# An antibody Fv against a mycobacterial Fur family regulator

The target is a Fur family transcriptional regulator from Mycobacterium: MNAEQLRQRLIAALAAAGEPMTTSVLLTTLNTGNTPADRPIVVEEVYRGLRILADQGVVRRVTGQPGRSAHWALTRITR

The starting Fv, with each chain numbered sequentially, is: VH: EVQLQQSGAELVKPGASVKLSCTASGFNKLVDYIHWVKQRPEQGLEWIGRIFLNTLRTKYDPKFQGKATITADTSSNAAYLQLSSLTSEDTAVYFCARSLIDPFYWGQGTLVTVSS VL: DIVLTQSPASLAVSLGQRATISCRASESFPKYLSNLLHWYQQKPGQPPKLLIYRVSNLASGIPTRFSGSGSRTDFTLTINPVEADDVATYYCQQLVGGITAFGGGTKLEIK

Computed backbone of the complex, before any changes:
Amino acid sequence: MNAEQLRQRLIAALAAAGEPMTTSVLLTTLNTGNTPADRPIVVEEVYRGLRILADQGVVRRVTGQPGRSAHWALTRITR
Amino acid sequence: EVQLQQSGAELVKPGASVKLSCTASGFNKLVDYIHWVKQRPEQGLEWIGRIFLNTLRTKYDPKFQGKATITADTSSNAAYLQLSSLTSEDTAVYFCARSLIDPFYWGQGTLVTVSS
Amino acid sequence: DIVLTQSPASLAVSLGQRATISCRASESFPKYLSNLLHWYQQKPGQPPKLLIYRVSNLASGIPTRFSGSGSRTDFTLTINPVEADDVATYYCQQLVGGITAFGGGTKLEIK
Repeated sequence: MNAEQLRQRLIAALAAAGEPMTTSVLLTTLNTGNTPADRPIVVEEVYRGLRILADQGVVRRVTGQPGRSAHWALTRITR
Repeated sequence: EVQLQQSGAELVKPGASVKLSCTASGFNKLVDYIHWVKQRPEQGLEWIGRIFLNTLRTKYDPKFQGKATITADTSSNAAYLQLSSLTSEDTAVYFCARSLIDPFYWGQGTLVTVSS
Repeated sequence: DIVLTQSPASLAVSLGQRATISCRASESFPKYLSNLLHWYQQKPGQPPKLLIYRVSNLASGIPTRFSGSGSRTDFTLTINPVEADDVATYYCQQLVGGITAFGGGTKLEIK
């Protein structure tokens, strides 16, 4: 899976959820879909993908969430 | 691949409540969503709502607010749909479906028949 | 408020010909959100079966005579050539913001 495909899967996960998700939940979500025992996605790839999407204004880091983990959401799922 | 098993058919009287179950070997409590979908005889698919197993938070289609209650018991790997104040309009097959980020993986459906 | 409108509601097609089923979303989303559109086949007494996910990706075990296309608000399922086993009802689905909408369905028959 290339970096663009990874970013599209991150968007899909956040869009399907409709609520903030942690980096770890996103990582687990993407790896659960991997059926071959090939190279699993690592947390650094997910974080870099989220940072790129944040720089593009597609996702945002959400504050005021419980726990220490970063939470992410789509910037806007409007009508 | 996760397989969903739904509880057996229900024959119930108007005004009663019913609680349907959906179990799977291998629910992933961190990431799995369980959805419920209604299908009346010879009718289309109607999304009822879903529960996120990680947080137990639910979302419902507005048409099912007050009719449907979705819950889960992570210790028994089960999700539930409770339907209240049953009428003939509730006669339908009810599907559970597992979702991660992509399309639904469906259970076999449970027929609920509301008869006087 | 996502409403998916499928057309036609029913379709009769000769064996070996092309069937085209349309799904239109009531709201336009950015391209990266509209891609959460899926197609299912349902035969009587069975749960829906996945055909196409995320607009155009063929599900495992589905024949290549099924294909999907579209973007934004307009999506198409194509069956070419139609075979007898394709008699079923077809549904589109869109998942956005934690909610799901289904199209009203298209019943395919052989004429």

All structures and effects on binding described here are computed predictions, not measurements.

## The light-chain loops and CDR-H1

In round 1, light-chain L95N is predicted to be tolerated, scoring about level with the starting design. This CDR-L3 leucine rests against target A16, which the smaller, polar asparagine only grazes, so the hydrophobic contact seems to contribute little. The starting design remains the reference, the leading design on which each round is built and against which it is judged.

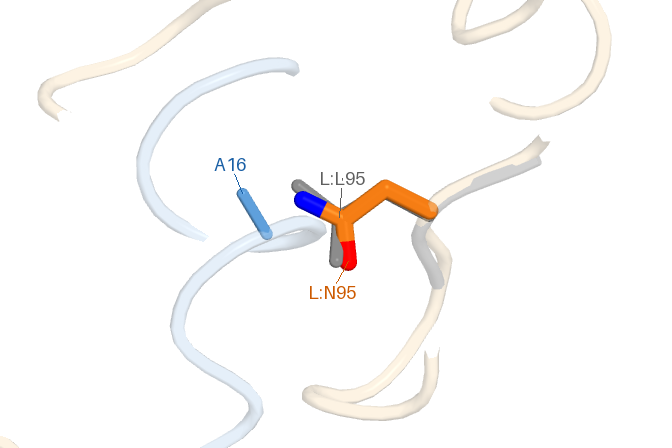
Light-chain L95N beside target A16, with the old side chain in gray, the new one in orange and target residues in blue. The close-ups each come from a single predicted structure, whose polar contacts are dashed; the discussion ignores those that don't recur across predictions.

Round 2 tries heavy-chain V31D, which is predicted to be severely damaging. The CDR-H1 valine lies against T28 and T29 on a target helix, and with aspartate the complex can no longer be modelled reliably. Covering these threonines with a carboxylate probably carries a high cost in lost hydration. Valine stays.

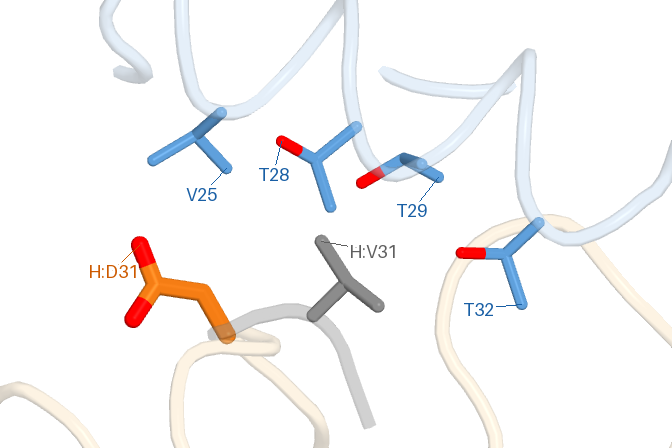
Heavy-chain V31D with target V25, T28, T29 and T32.

Light-chain F29Y, in round 3, is predicted to be advantageous and becomes the reference. The CDR-L1 phenylalanine has no persistent contact with the target, whereas tyrosine just reaches target I77 and T78. Heavy-chain K59 and I101 also settle against target G18 and A12, respectively. The benefit may come from a small adjustment of the whole interface, since the tyrosine's own contact is faint.

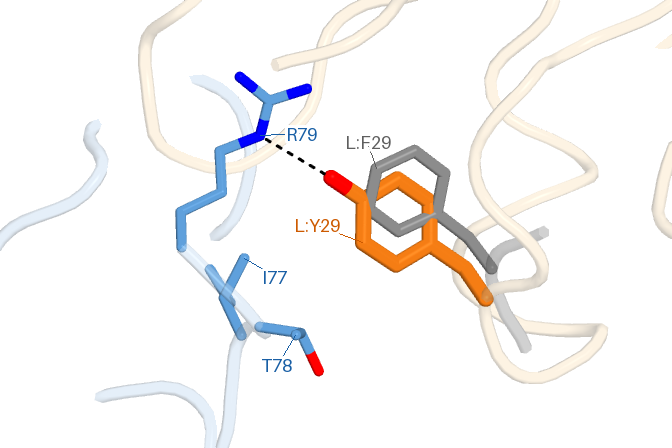
Light-chain F29Y with target I77, T78 and R79.

Round 4 combines heavy-chain V31Q and F52H with light-chain Y32V and G97V, and the set is predicted to be very damaging. Heavy-chain Q31 loses target T32, and H52 loses faint contacts with target M21 and V25. Light-chain V32 keeps target I11 but falls short of V58, while V97 preserves the backbone hydrogen bond to target A15 and adds contact with I77. Thinner nonpolar coverage may be responsible, but no single mutation can be blamed, and none is kept.

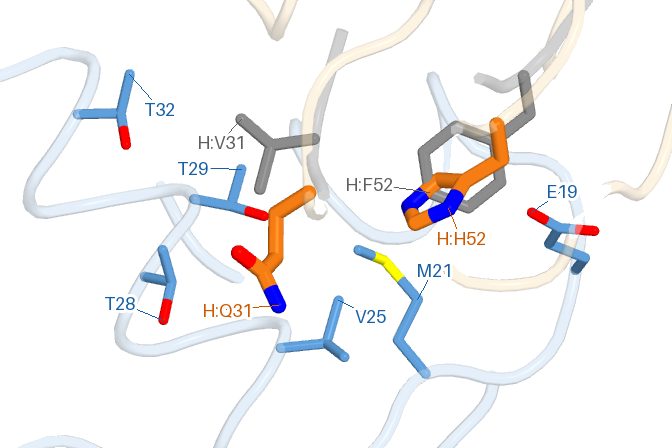
Heavy-chain V31Q and F52H with target E19, M21, V25, T28, T29 and T32.

On its own, light-chain Y32F is predicted to be strongly damaging in round 5. Phenylalanine retains the tyrosine's contacts with target I11 and V58 and adds L74, so the local contacts do not explain the result. Elsewhere, light-chain G98 loses its backbone hydrogen bond to target A15 and heavy-chain V31 loses target T32, suggesting an unfavorable shift of the Fv. The reference keeps tyrosine.

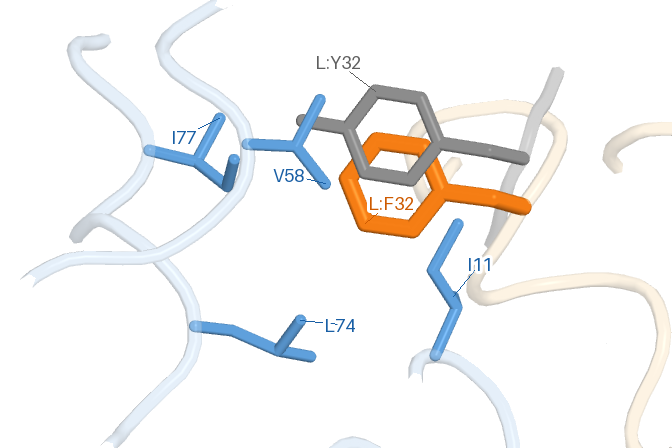
Light-chain Y32F with target I11, V58, L74 and I77.

## The heavy-chain loops and the target's helices

Heavy-chain Y33A is predicted to be damaging in round 6 and is dropped. This CDR-H1 tyrosine covers target A16 and A17 and hydrogen-bonds to the A17 backbone, and alanine does neither. Heavy-chain F52 gains contact with target A17 and E19, apparently without compensating. Target alanines protrude so little that the binder probably has to supply the bulk.

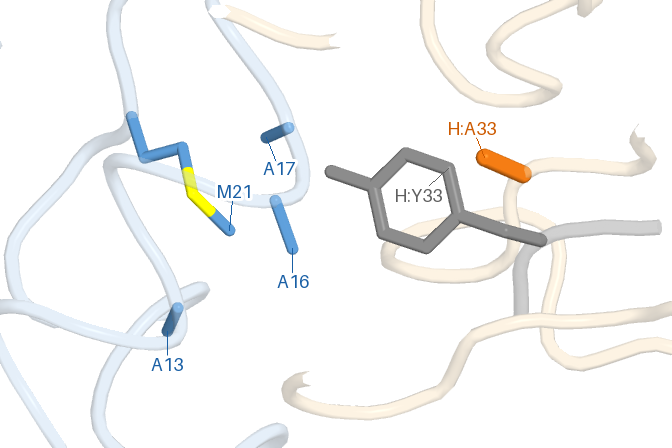
Heavy-chain Y33A with target A13, A16, A17 and M21.

In round 7, heavy-chain L100S is predicted to be tolerated, with no real change. The CDR-H3 leucine touches target T29 and T32, while serine merely brushes target A16. A large hydrophobic side chain therefore seems dispensable here, although the reference retains it.

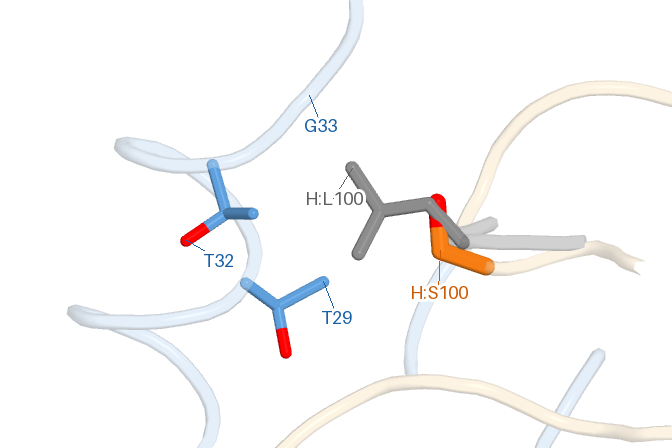
Heavy-chain L100S with target T29, T32 and G33.

Round 8 brings together heavy-chain N28K, R50H and L100F and light-chain I99D, a combination predicted to be severely damaging. No dependable binding mode emerges, so the new contacts are unknown. Among the replaced residues, heavy-chain R50 had hydrogen-bonded to the target A17 backbone and L100 had met target T29 and T32, while the others made little or no contact. Losing the arginine is one possible cause, and the set is discarded.

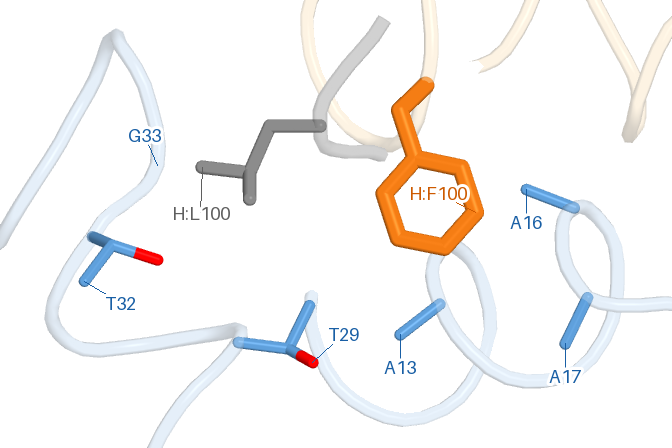
Heavy-chain L100F with target A13, A16, A17, T29, T32 and G33.

The heavy-chain mutations V31A, Y33G, L100E and D102W of round 9 are together predicted to be damaging. In CDR-H3, E100 hydrogen-bonds to the backbone of target N34, and W102 leans on target N34 and T35. In CDR-H1, however, A31 only skims target M21 and T29, and G33 gives up target A16 and A17. The new peripheral contacts seem not to repay these losses, and the reference stands.

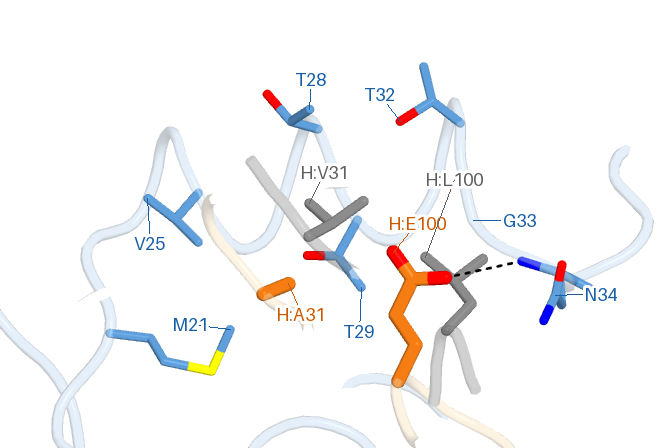
Heavy-chain L100E and V31A with target M21, V25, T28, T29, T32, G33 and N34.

Round 10 tests heavy-chain Y33I, which is predicted to be advantageous and is carried forward. Isoleucine still covers target A16 and A17 but cannot make the tyrosine's hydrogen bond. Heavy-chain F52 closes on target A17 and E19, and heavy-chain N54 reaches target V25. Because F52 gains the same contacts with alanine or glycine at position 33, the likely advantage of isoleucine is that it leaves room for its neighbor while still covering the helix.

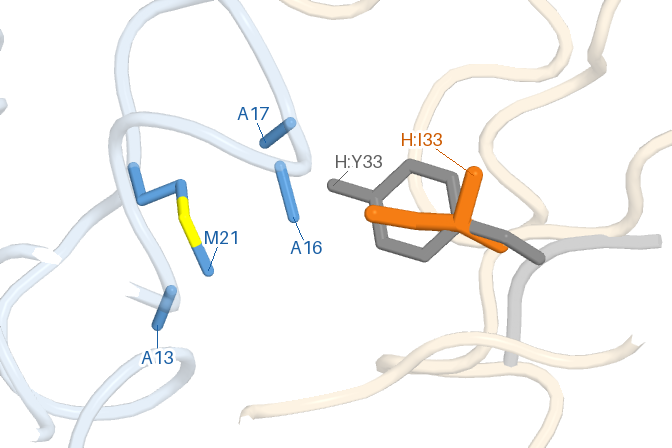
Heavy-chain Y33I with target A13, A16, A17 and M21.

## Around the target's A15–E19 segment

Light-chain G98D is predicted to be highly damaging in round 11, so glycine stays. This CDR-L3 glycine forms a main-chain hydrogen bond with target A15, near the end of a helix. Aspartate loses it, and heavy-chain K59 also loses its bond to the target G18 backbone. Such a close approach may leave no room for a side chain, particularly a negative one near the helix's exposed carbonyls.

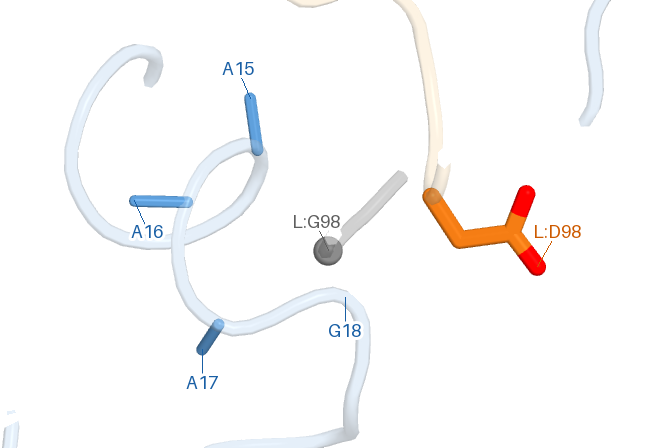
Light-chain G98D with target A15, A16, A17 and G18.

In round 12, heavy-chain L30I, R50I and R57K join light-chain L95S, with a result predicted to be very damaging. Heavy-chain R50 and R57, both in CDR-H2, form salt bridges with target E19 in the reference. Isoleucine at 50 loses both its bridge and the bond to the target A17 backbone, and lysine at 57 hardly reaches E19. Heavy-chain I30 gains contact with target V25 and T28, while light-chain S95 leaves target A16. The loss of charge pairing is a plausible cause, and nothing is retained.

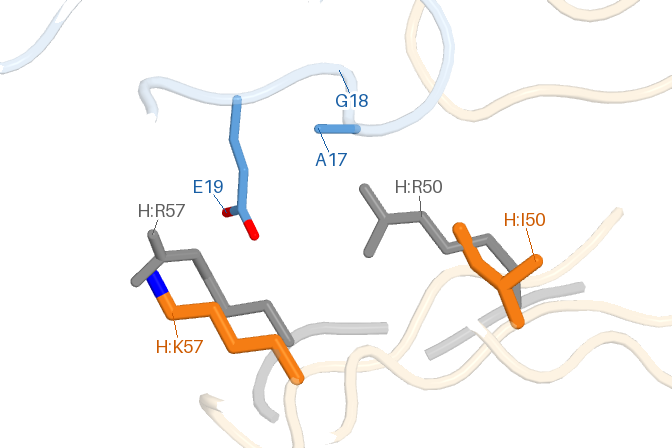
Heavy-chain R50I and R57K with target A17, G18 and E19.

Round 13 introduces heavy-chain I33F, K59S and I101P with light-chain Y29W and is predicted to be strongly damaging. Heavy-chain F33 still covers target A16 and A17, but F52 loses target A17 and E19, consistent with crowding by an aromatic neighbor. Heavy-chain S59 no longer bonds to target G18, and P101 trades target R9, T29 and L30 for A12 and A13. Light-chain W29 makes firmer contact with target I77. Several losses could contribute, and the reference is unchanged.

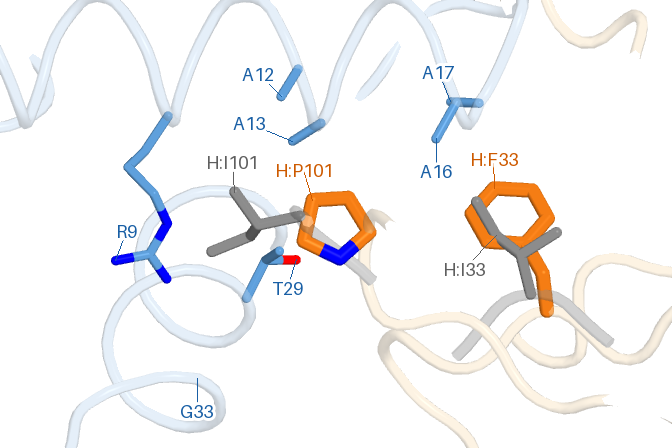
Heavy-chain I101P and I33F with target R9, A12, A13, A16, A17, T29 and G33.

## The threonine patch and the I11–V58 surface

Heavy-chain V31Y and I101L, with light-chain L33F and G98R, are predicted to be severely damaging in round 14 and are rejected. The model cannot place this Fv with confidence. The original heavy-chain residues met the target helix around T29, while the light-chain pair engaged target I77 and A15. Replacing light-chain G98 is suspect after round 11, though the added bulk elsewhere could also interfere.

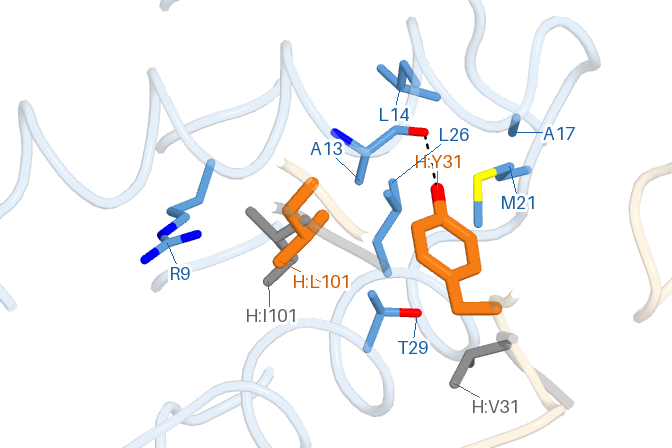
Heavy-chain I101L and V31Y with target R9, A13, L14, A17, M21, L26 and T29.

Round 15 combines heavy-chain V31I and R50V with light-chain E27I and Y32F, and this is also predicted to be very damaging. Heavy-chain I31 preserves contact with target T28, T29 and T32, and light-chain F32 touches target I11, V58 and L74. However, heavy-chain V50 gives up target A17 and E19, and light-chain I27 loses a salt bridge with target R79. The lost polar interactions may matter, as may Y32F itself. The set is dropped.

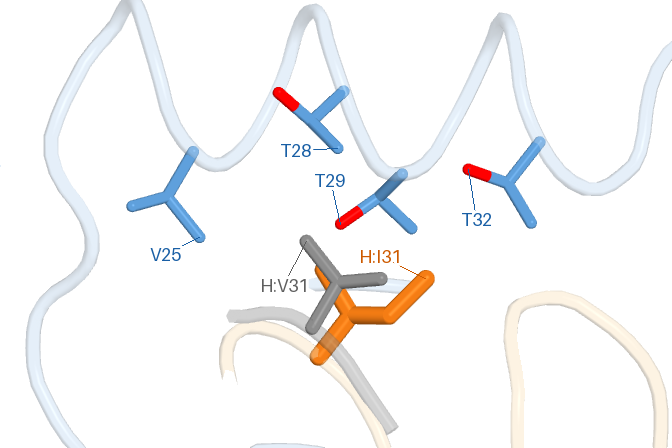
Heavy-chain V31I with target V25, T28, T29 and T32.

In round 16, heavy-chain V31I, R57K and P103K plus light-chain Y32F are predicted to be advantageous, and all enter the reference. Heavy-chain I31 covers the same threonines as valine, K57 maintains the salt bridge to target E19, and K103, like the proline before it, makes no lasting contact. Light-chain F32 keeps target I11 and V58. The contacts do not explain the gain, and no one mutation can be credited. Unlike rounds 12 and 15, which share some of these mutations, this round retains heavy-chain R50. Y32F, damaging alone in round 5, seems to depend on its context.

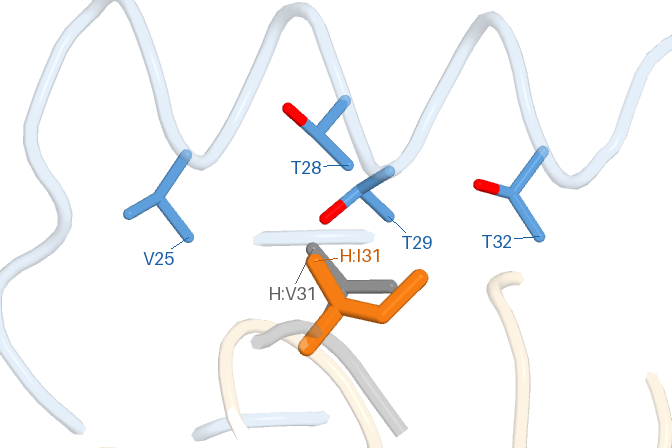
Heavy-chain V31I with target V25, T28, T29 and T32.

## The light chain along the A12–A16 helix face

Light-chain L95Q, in round 17, is predicted to be tolerated but brings no gain, so leucine stays. Glutamine exchanges the leucine's contact with target A16 for glancing contacts with A15 and A16. As with asparagine, the position appears to accept a polar amide.

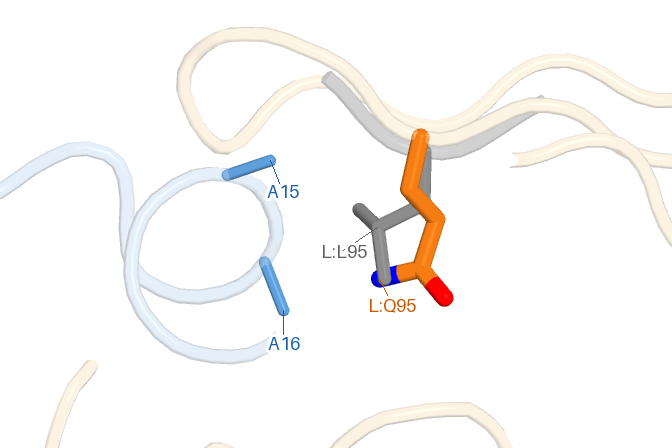
Light-chain L95Q with target A15 and A16.

Round 18 makes light-chain L36P, which is predicted to be damaging and is not adopted. The CDR-L1 leucine rests on target A12, and proline does not. Heavy-chain I101 picks up target A12 and A13, but I33 loses target A16 and K57 loses its salt bridge with target E19. A shorter side chain and a constrained backbone may together unseat the Fv.

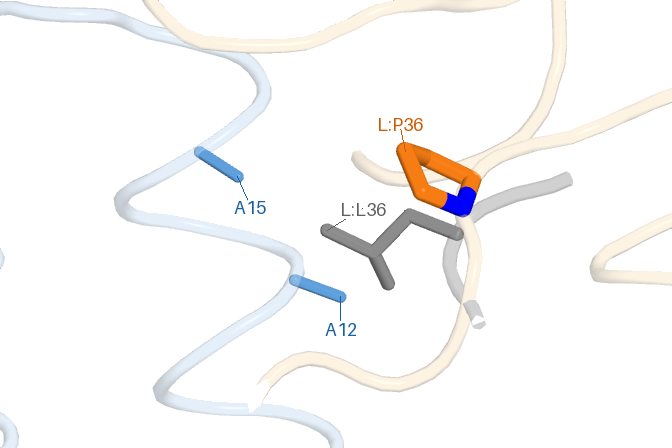
Light-chain L36P with target A12 and A15.

## What the target asks of a binder

The best design comes from round 16 and carries heavy-chain V31I, Y33I, R57K and P103K with light-chain F29Y and Y32F. Its interface is confidently modelled, and it is predicted to be strongly advantageous relative to the start.

Its sequence is: VH: EVQLQQSGAELVKPGASVKLSCTASGFNKLIDIIHWVKQRPEQGLEWIGRIFLNTLKTKYDPKFQGKATITADTSSNAAYLQLSSLTSEDTAVYFCARSLIDKFYWGQGTLVTVSS VL: DIVLTQSPASLAVSLGQRATISCRASESYPKFLSNLLHWYQQKPGQPPKLLIYRVSNLASGIPTRFSGSGSRTDFTLTINPVEADDVATYYCQQLVGGITAFGGGTKLEIK

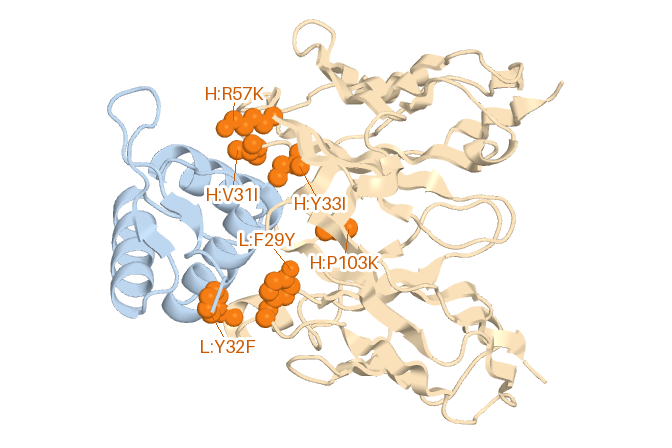
The final complex, with the target in pale blue, the binder in pale orange and side chains that differ from the start as orange spheres.

The predictions favor medium-sized, branched hydrophobic side chains against the target's helices: valine or isoleucine at heavy-chain 31 over T28, T29 and T32, isoleucine at heavy-chain 33 over A16 and A17, and leucine at light-chain 36 over A12. Heavy-chain F52 and I101 complete this surface, although neither is tested alone. In CDR-L1, tyrosine is favored at light-chain 29 near target I77. An aromatic ring at light-chain 32 covers target I11 and V58, with the choice of tyrosine or phenylalanine depending on the rest of the design.

Around the target's A15–E19 segment, the favored designs keep light-chain G98 for a close backbone approach and offer positive side chains: heavy-chain R50 and an arginine or lysine at 57 for E19, and heavy-chain K59 for the G18 backbone. Every design lacking R50 is predicted to fare far worse, though each has other mutations too.

Light-chain 95 and heavy-chain 100 appear permissive toward the uncharged polar residues tried. The predictions argue against aspartate at heavy-chain 31 or light-chain 98, very small residues at heavy-chain 33, and proline at light-chain 36.